The target is a NifB/NifX family molybdenum-iron cluster-binding protein from Desulfobacterales.

Target sequence: MRVAVAVWKDRISPVFDVSRDILVLDIENGIITGKHGERFASDNSAHKLTRLAELRVQKLICGAISQPLADMLTSNGIKTLSFIAGGIEEVIAAYLAGNLPNPALSMPGCCSRRRRSRREVGLGRYRKNTWDTGETTNQKDK

Starting nanobody, numbered sequentially along the chain: QVQLVESGGGLVQPGRSLRLSCAASGYDIKFYAMAWYRQAPGKQRELVASINFLGITDYADSVKGRFTISRDNGKNTVYLQMNSLKPEDTAVYYCNVYGLDYWGQGTQVTVSS

Here is the predicted structure of the unmutated complex.
Amino acid sequence: MRVAVAVWKDRISPVFDVSRDILVLDIENGIITGKHGERFASDNSAHKLTRLAELRVQKLICGAISQPLADMLTSNGIKTLSFIAGGIEEVIAAYLAGNLPNPALSMPGCCSRRRRSRREVGLGRYRKNTWDTGETTNQKDK
Amino acid sequence: QVQLVESGGGLVQPGRSLRLSCAASGYDIKFYAMAWYRQAPGKQRELVASINFLGITDYADSVKGRFTISRDNGKNTVYLQMNSLKPEDTAVYYCNVYGLDYWGQGTQVTVSS
Repeated sequence: MRVAVAVWKDRISPVFDVSRDILVLDIENGIITGKHGERFASDNSAHKLTRLAELRVQKLICGAISQPLADMLTSNGIKTLSFIAGGIEEVIAAYLAGNLPNPALSMPGCCSRRRRSRREVGLGRYRKNTWDTGETTNQKDK
Repeated sequence: QVQLVESGGGLVQPGRSLRLSCAASGYDIKFYAMAWYRQAPGKQRELVASINFLGITDYADSVKGRFTISRDNGKNTVYLQMNSLKPEDTAVYYCNVYGLDYWGQGTQVTVSS
């Protein structure tokens, strides 16, 4: 399984739409078997989508992400764990343990309360994808 | 908001062809994967074909070699060319933005002698 982590210095990058650096992880049976850095050439959403697809990334761990970019990724088979905050090693350890999302590693106001993802698409009033699910994306699992 | 409108369904004889269209509005589909699903009476909705933003396609085994999904991003439209139709292809066909909860209302395809 190939996972990308949006990074800035030693932390999760706050906003994916303007993030340039990712850490690409190869994970097999809960163990990291490889990792390397990649850098986007621009902030352009189409470029980022294309680059993640070329790298065969299956999942993205990131901070804030715009709804259009999140939808593009999810539609094209890249699942997102968004609105994550914290140190890279701490976040990766939590991911491998099956502990994301986690309130201690979430951006303020994103989890176990009101969520920004998918609320305006009919979820804020009748809840199609509850904000207490394990995913912070506004997508359903594929 | 995304709206999807399917058309081109109908009643046809076995062995004949139909072309379904899915006109999208509200979003530019250029950077999204698009899909056709179908649902026969009393059955679960099943994926028939998908096409990603790069034009890479995937098909259910039951339709491989007979059906072709395509897209025209300039018309914001997705197509399903259905050749060599069989009675078991009878279903309501739905257009979907793959991986997202955006669905059309469906178009009926009936294959009967």

All structures and binding changes here are computed, reflecting how a prediction model rates each variant's interface, and none is measured.

## Step 1: Asn52 to Asp

Mutating the binder's Asn52 to Asp makes predicted affinity fall sharply. This CDR2 residue only grazes the target's Asn76, and the variant cannot be placed with confidence. So light a contact hardly explains the loss, though a negative charge may be unwelcome at the interface's edge.

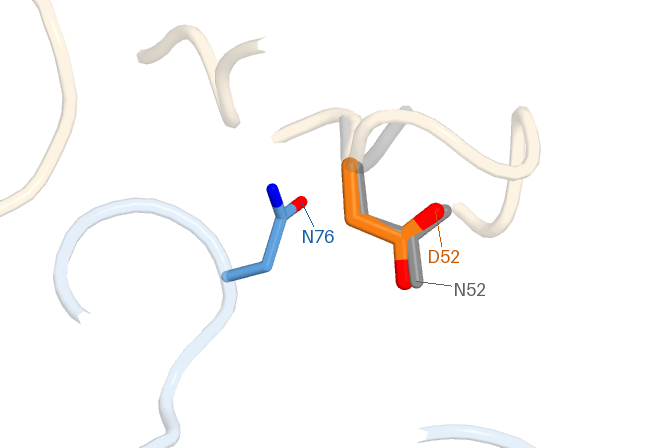
Asn52 to Asp near Asn76, laid onto the earlier pose, with the old side chain gray, the new one orange and target residues blue. Throughout, dashed lines are the polar contacts of just the one model drawn; the text goes by what most predictions agree on, which may be fewer bonds.

## Step 2: Asp101 to Tyr

With Tyr replacing Asp101 in CDR3, predicted affinity decreases steeply. Asp101 lies against the target's Lys128 and Lys140, natural partners for a carboxylate. Tyr gives up that charge and adds bulk, and no reliable pose emerges.

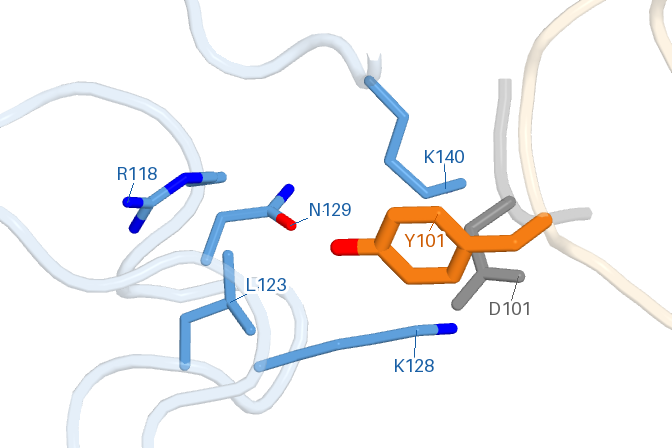
Asp101 to Tyr, laid onto the earlier pose, with the target's Arg118, Leu123, Lys128, Asn129 and Lys140.

## Step 3: Asp101 to Gln

Changing Asp101 to Gln also makes predicted affinity fall, though less drastically. The binder shifts, and Gln finds no lasting contact to replace those with the target's lysines. Since Gln is polar but neutral, the missing charge is a plausible cause.

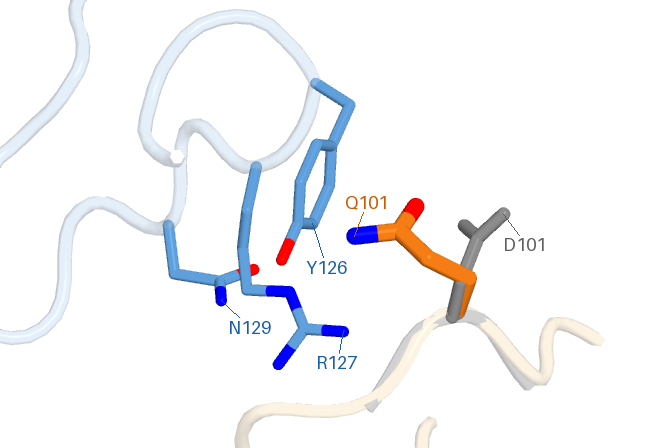
Asp101 to Gln in the new pose, with the target's Tyr126, Arg127 and Asn129.

## Step 4: Tyr102 to Phe

The mutation of Tyr102 to Phe in CDR3 leaves predicted affinity essentially unchanged. The pose moves, but either ring merely brushes the target's Asp71, so the hydroxyl seems to contribute little at this stage. The working design keeps Tyr102.

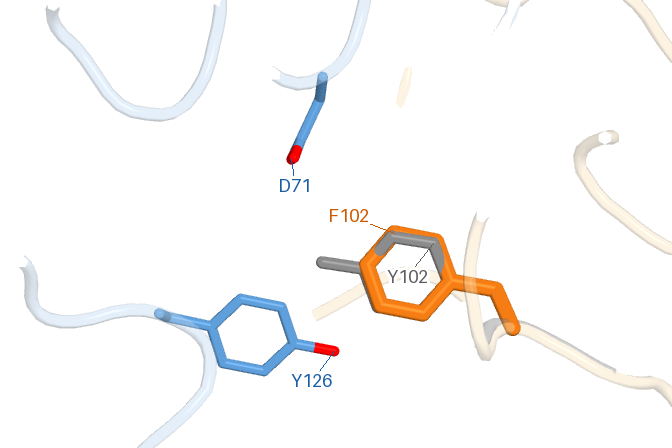
Tyr102 to Phe in the new pose, with the target's Asp71 and Tyr126.

## Step 5: Phe53 to Asn

When Phe53 in CDR2 becomes Asn, predicted affinity falls a long way. The Phe sits against the target's helical residues Leu49, Thr50, Ala53 and Asn76, with a backbone hydrogen bond to Asn76. The variant has no dependable pose, probably because a small amide cannot cover this largely nonpolar patch.

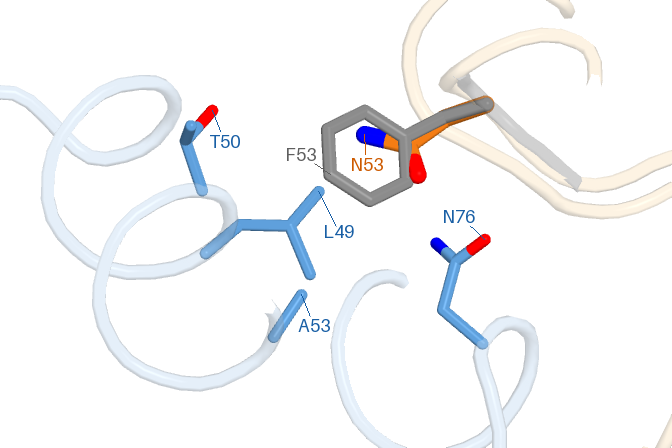
Phe53 to Asn, laid onto the earlier pose, with the target's Leu49, Thr50, Ala53 and Asn76.

## Step 6: Phe53 to Ser

Mutating Phe53 to Ser likewise brings a large decrease in predicted affinity, again with no trustworthy pose. Ser and Asn could both, in principle, keep the backbone hydrogen bond, which suggests that the ring's hydrophobic bulk is what matters.

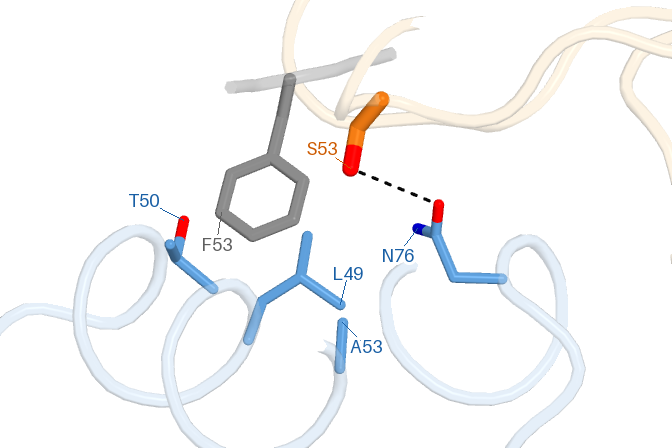
Phe53 to Ser, with the target's Leu49, Thr50, Ala53 and Asn76.

## Step 7: Gly99 to His

Replacing Gly99 in CDR3 with His makes predicted affinity rise. Gly has only glancing contact with the target's Thr74 and Lys142, whereas His rests against Thr74 and Ser75 in a shifted pose. Its polar ring plausibly suits these small hydroxyl-bearing residues, adding contact where there was no side chain. His99 joins the working design.

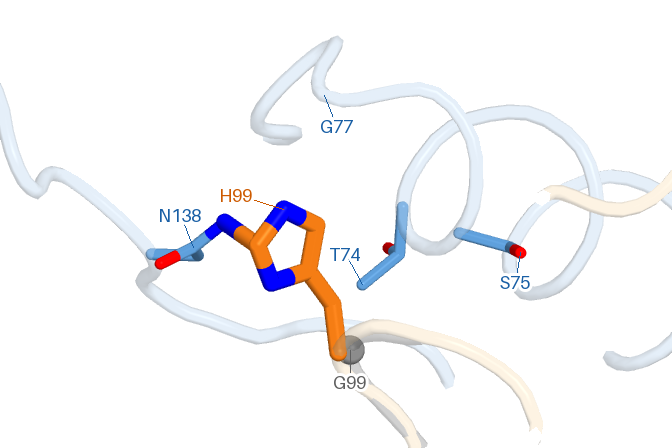
Gly99 to His in the new pose, with the target's Thr74, Ser75, Gly77 and Asn138.

## Step 8: Ala33 to Gly

With Ala33 in CDR1 trimmed to Gly, predicted affinity increases. Backbone hydrogen bonds to the target's Ser75 and Asn76 survive, while the packing against Asn76 goes. As the binder shifts, Ser75 also loses its backbone hydrogen bond with Tyr98 and its packing with His99 and Leu100.

These losses do not explain a gain, although removing the methyl may let the loop settle more comfortably. Gly33 is carried forward.

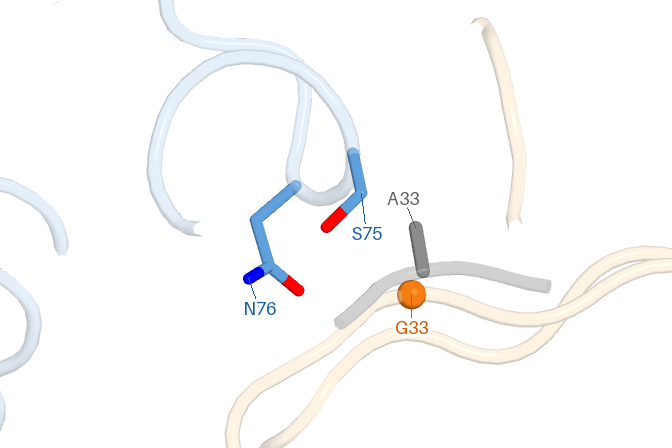
Ala33 to Gly, with the target's Ser75 and Asn76.

## Step 9: Tyr32 to Pro

Putting Pro in place of Tyr32 in CDR1 makes predicted affinity fall steeply. Tyr lies against the target's Asp71 and Met72, while the variant's placement is uncertain. Pro has less reach and restricts the backbone, which may disturb the hydrogen bonds of neighboring Phe31 and Gly33.

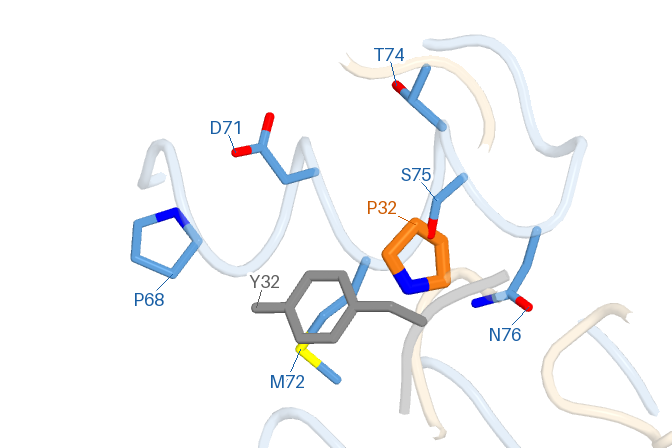
Tyr32 to Pro, laid onto the earlier pose, with target residues including Asp71, Met72, Ser75 and Asn76.

## Step 10: Tyr32 to Ile

Changing Tyr32 to Ile produces a rise in predicted affinity. Ile keeps the contacts with the target's Asp71 and Met72, and the binder's Tyr27 now packs against Asp71, though Gly33 loses its hydrogen bond to Asn76. A more compact hydrophobic side chain may suit Met72 while leaving room for Tyr27. The working design takes Ile32.

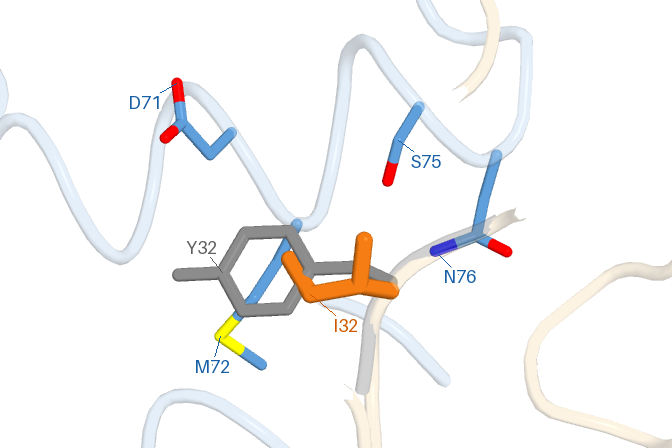
Tyr32 to Ile in the new pose, with the target's Asp71, Met72, Ser75 and Asn76.

## Step 11: Ile32 to Ser

When Ile32 becomes Ser, predicted affinity decreases sharply. The pose shifts, and Ser leaves the target's Asp71 and Met72, only skimming Ser75 and Asn76. Tyr27 and Tyr102 lose the hydrogen bonds they make to Asp71 in the working design, and Tyr27 its packing too.

Gly33 regains its bond to Asn76 and Leu100 its contact with Ser75, apparently without compensating. Position 32 seems to need enough nonpolar bulk to reach Met72, so Ile stays.

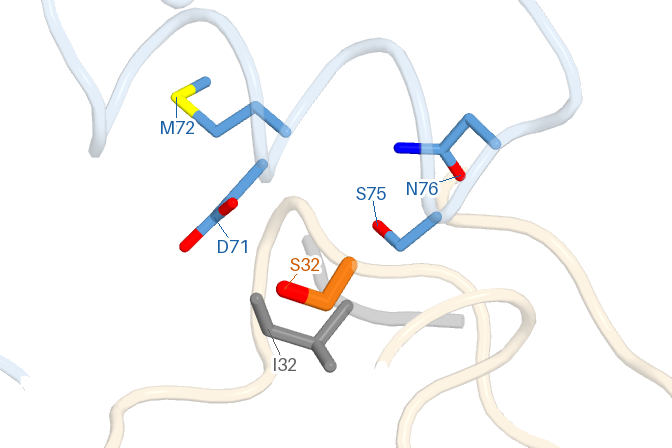
Ile32 to Ser, with the target's Asp71, Met72, Ser75 and Asn76.

## Step 12: Tyr98 to Gln

Swapping Tyr98 in CDR3 for Gln holds predicted affinity about level. The binder moves, but both residues sit at the fringe of the target's Thr74 and Ser75, so the ring appears dispensable here. The mutation is not kept.

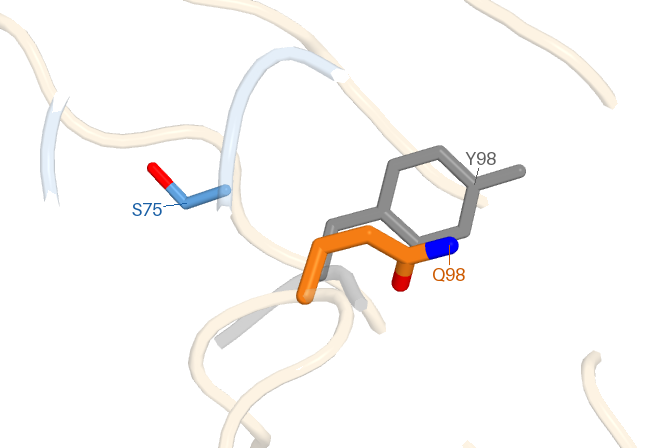
Tyr98 to Gln, with the target's Ser75.

## Step 13: Phe31 to Lys

The mutation of Phe31 to Lys in CDR1 causes a large fall in predicted affinity. Phe nestles against the target's Ala46, Leu49 and Met72 and makes a backbone hydrogen bond to Asn76. The variant yields no convincing pose, presumably because a flexible, charged side chain suits this hydrophobic surface poorly.

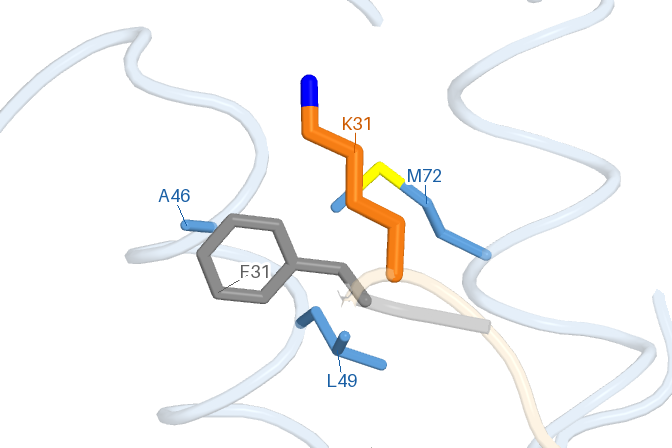
Phe31 to Lys, laid onto the earlier pose, with the target's Ala46, Leu49 and Met72.

## Step 14: Leu100 to Tyr

With Leu100 in CDR3 mutated to Tyr, predicted affinity decreases greatly. Leu contacts the target's Asp71 and Thr74; Tyr keeps Asp71 and adds a hydrogen bond to it, but lets go of Thr74. In the shifted pose, Asp71 loses its packing with Tyr27 and its hydrogen bond with Tyr102. The larger ring seems to gain its bond at its neighbors' expense.

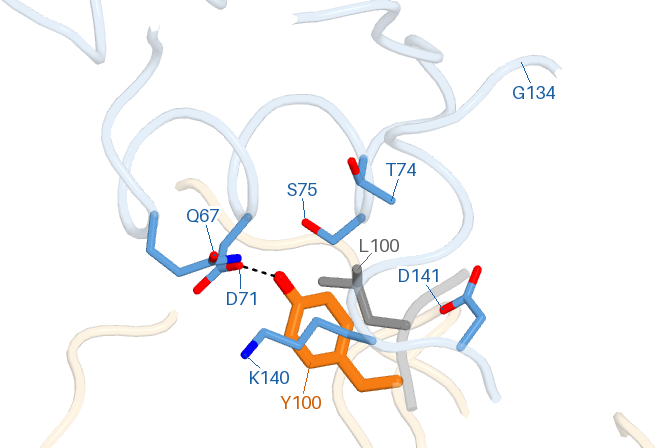
Leu100 to Tyr, with target residues including Gln67, Asp71, Thr74 and Ser75.

## Step 15: Asp101 to Ser

Mutating Asp101 to Ser makes predicted affinity fall sharply. The pose shifts, but neither Asp in the working design nor Ser holds a stable target contact, so direct contacts leave this unexplained. Every replacement tried here removes the negative charge, which may attract the target's basic C-terminal stretch or help shape CDR3.

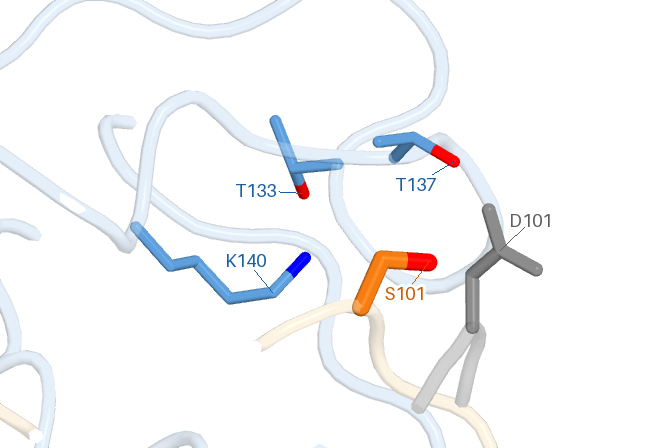
Asp101 to Ser, with the target's Thr133, Thr137 and Lys140.

## What this target wants

The best design overall is the one from step 10, combining Gly99 to His, Ala33 to Gly and Tyr32 to Ile. Its predicted affinity is far above the start's, and its interface is modeled with confidence.

Final sequence: QVQLVESGGGLVQPGRSLRLSCAASGYDIKFIGMAWYRQAPGKQRELVASINFLGITDYADSVKGRFTISRDNGKNTVYLQMNSLKPEDTAVYYCNVYHLDYWGQGTQVTVSS

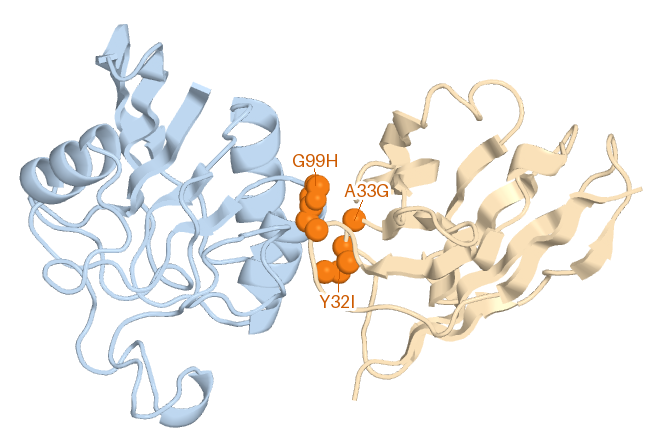
The final complex, with the target pale blue, the binder pale orange and side chains that differ from the start as orange spheres.

The predictions favor large hydrophobic side chains at binder positions 31 and 53, where Phe covers the target's helical surface around Leu49 and hydrogen-bonds through the backbone to Asn76. Between them, they prefer compact, nonpolar Ile32 against Met72, and Gly33 with its backbone bond to Ser75.

In CDR3, they favor His99 against the target's Thr74 and medium-sized, aliphatic Leu100 against Asp71 and Thr74. The binder's Tyr27 and Tyr102 hydrogen-bond to Asp71, although neither is mutated in this final arrangement. Position 98 tolerates Gln as well as Tyr.

The predictions argue against Lys at 31, small polar residues at 32 or 53, Pro at 32, Asp at 52 and the bulkier Tyr at 100. They also favor keeping the acidic Asp101, even without a steady contact to account for it.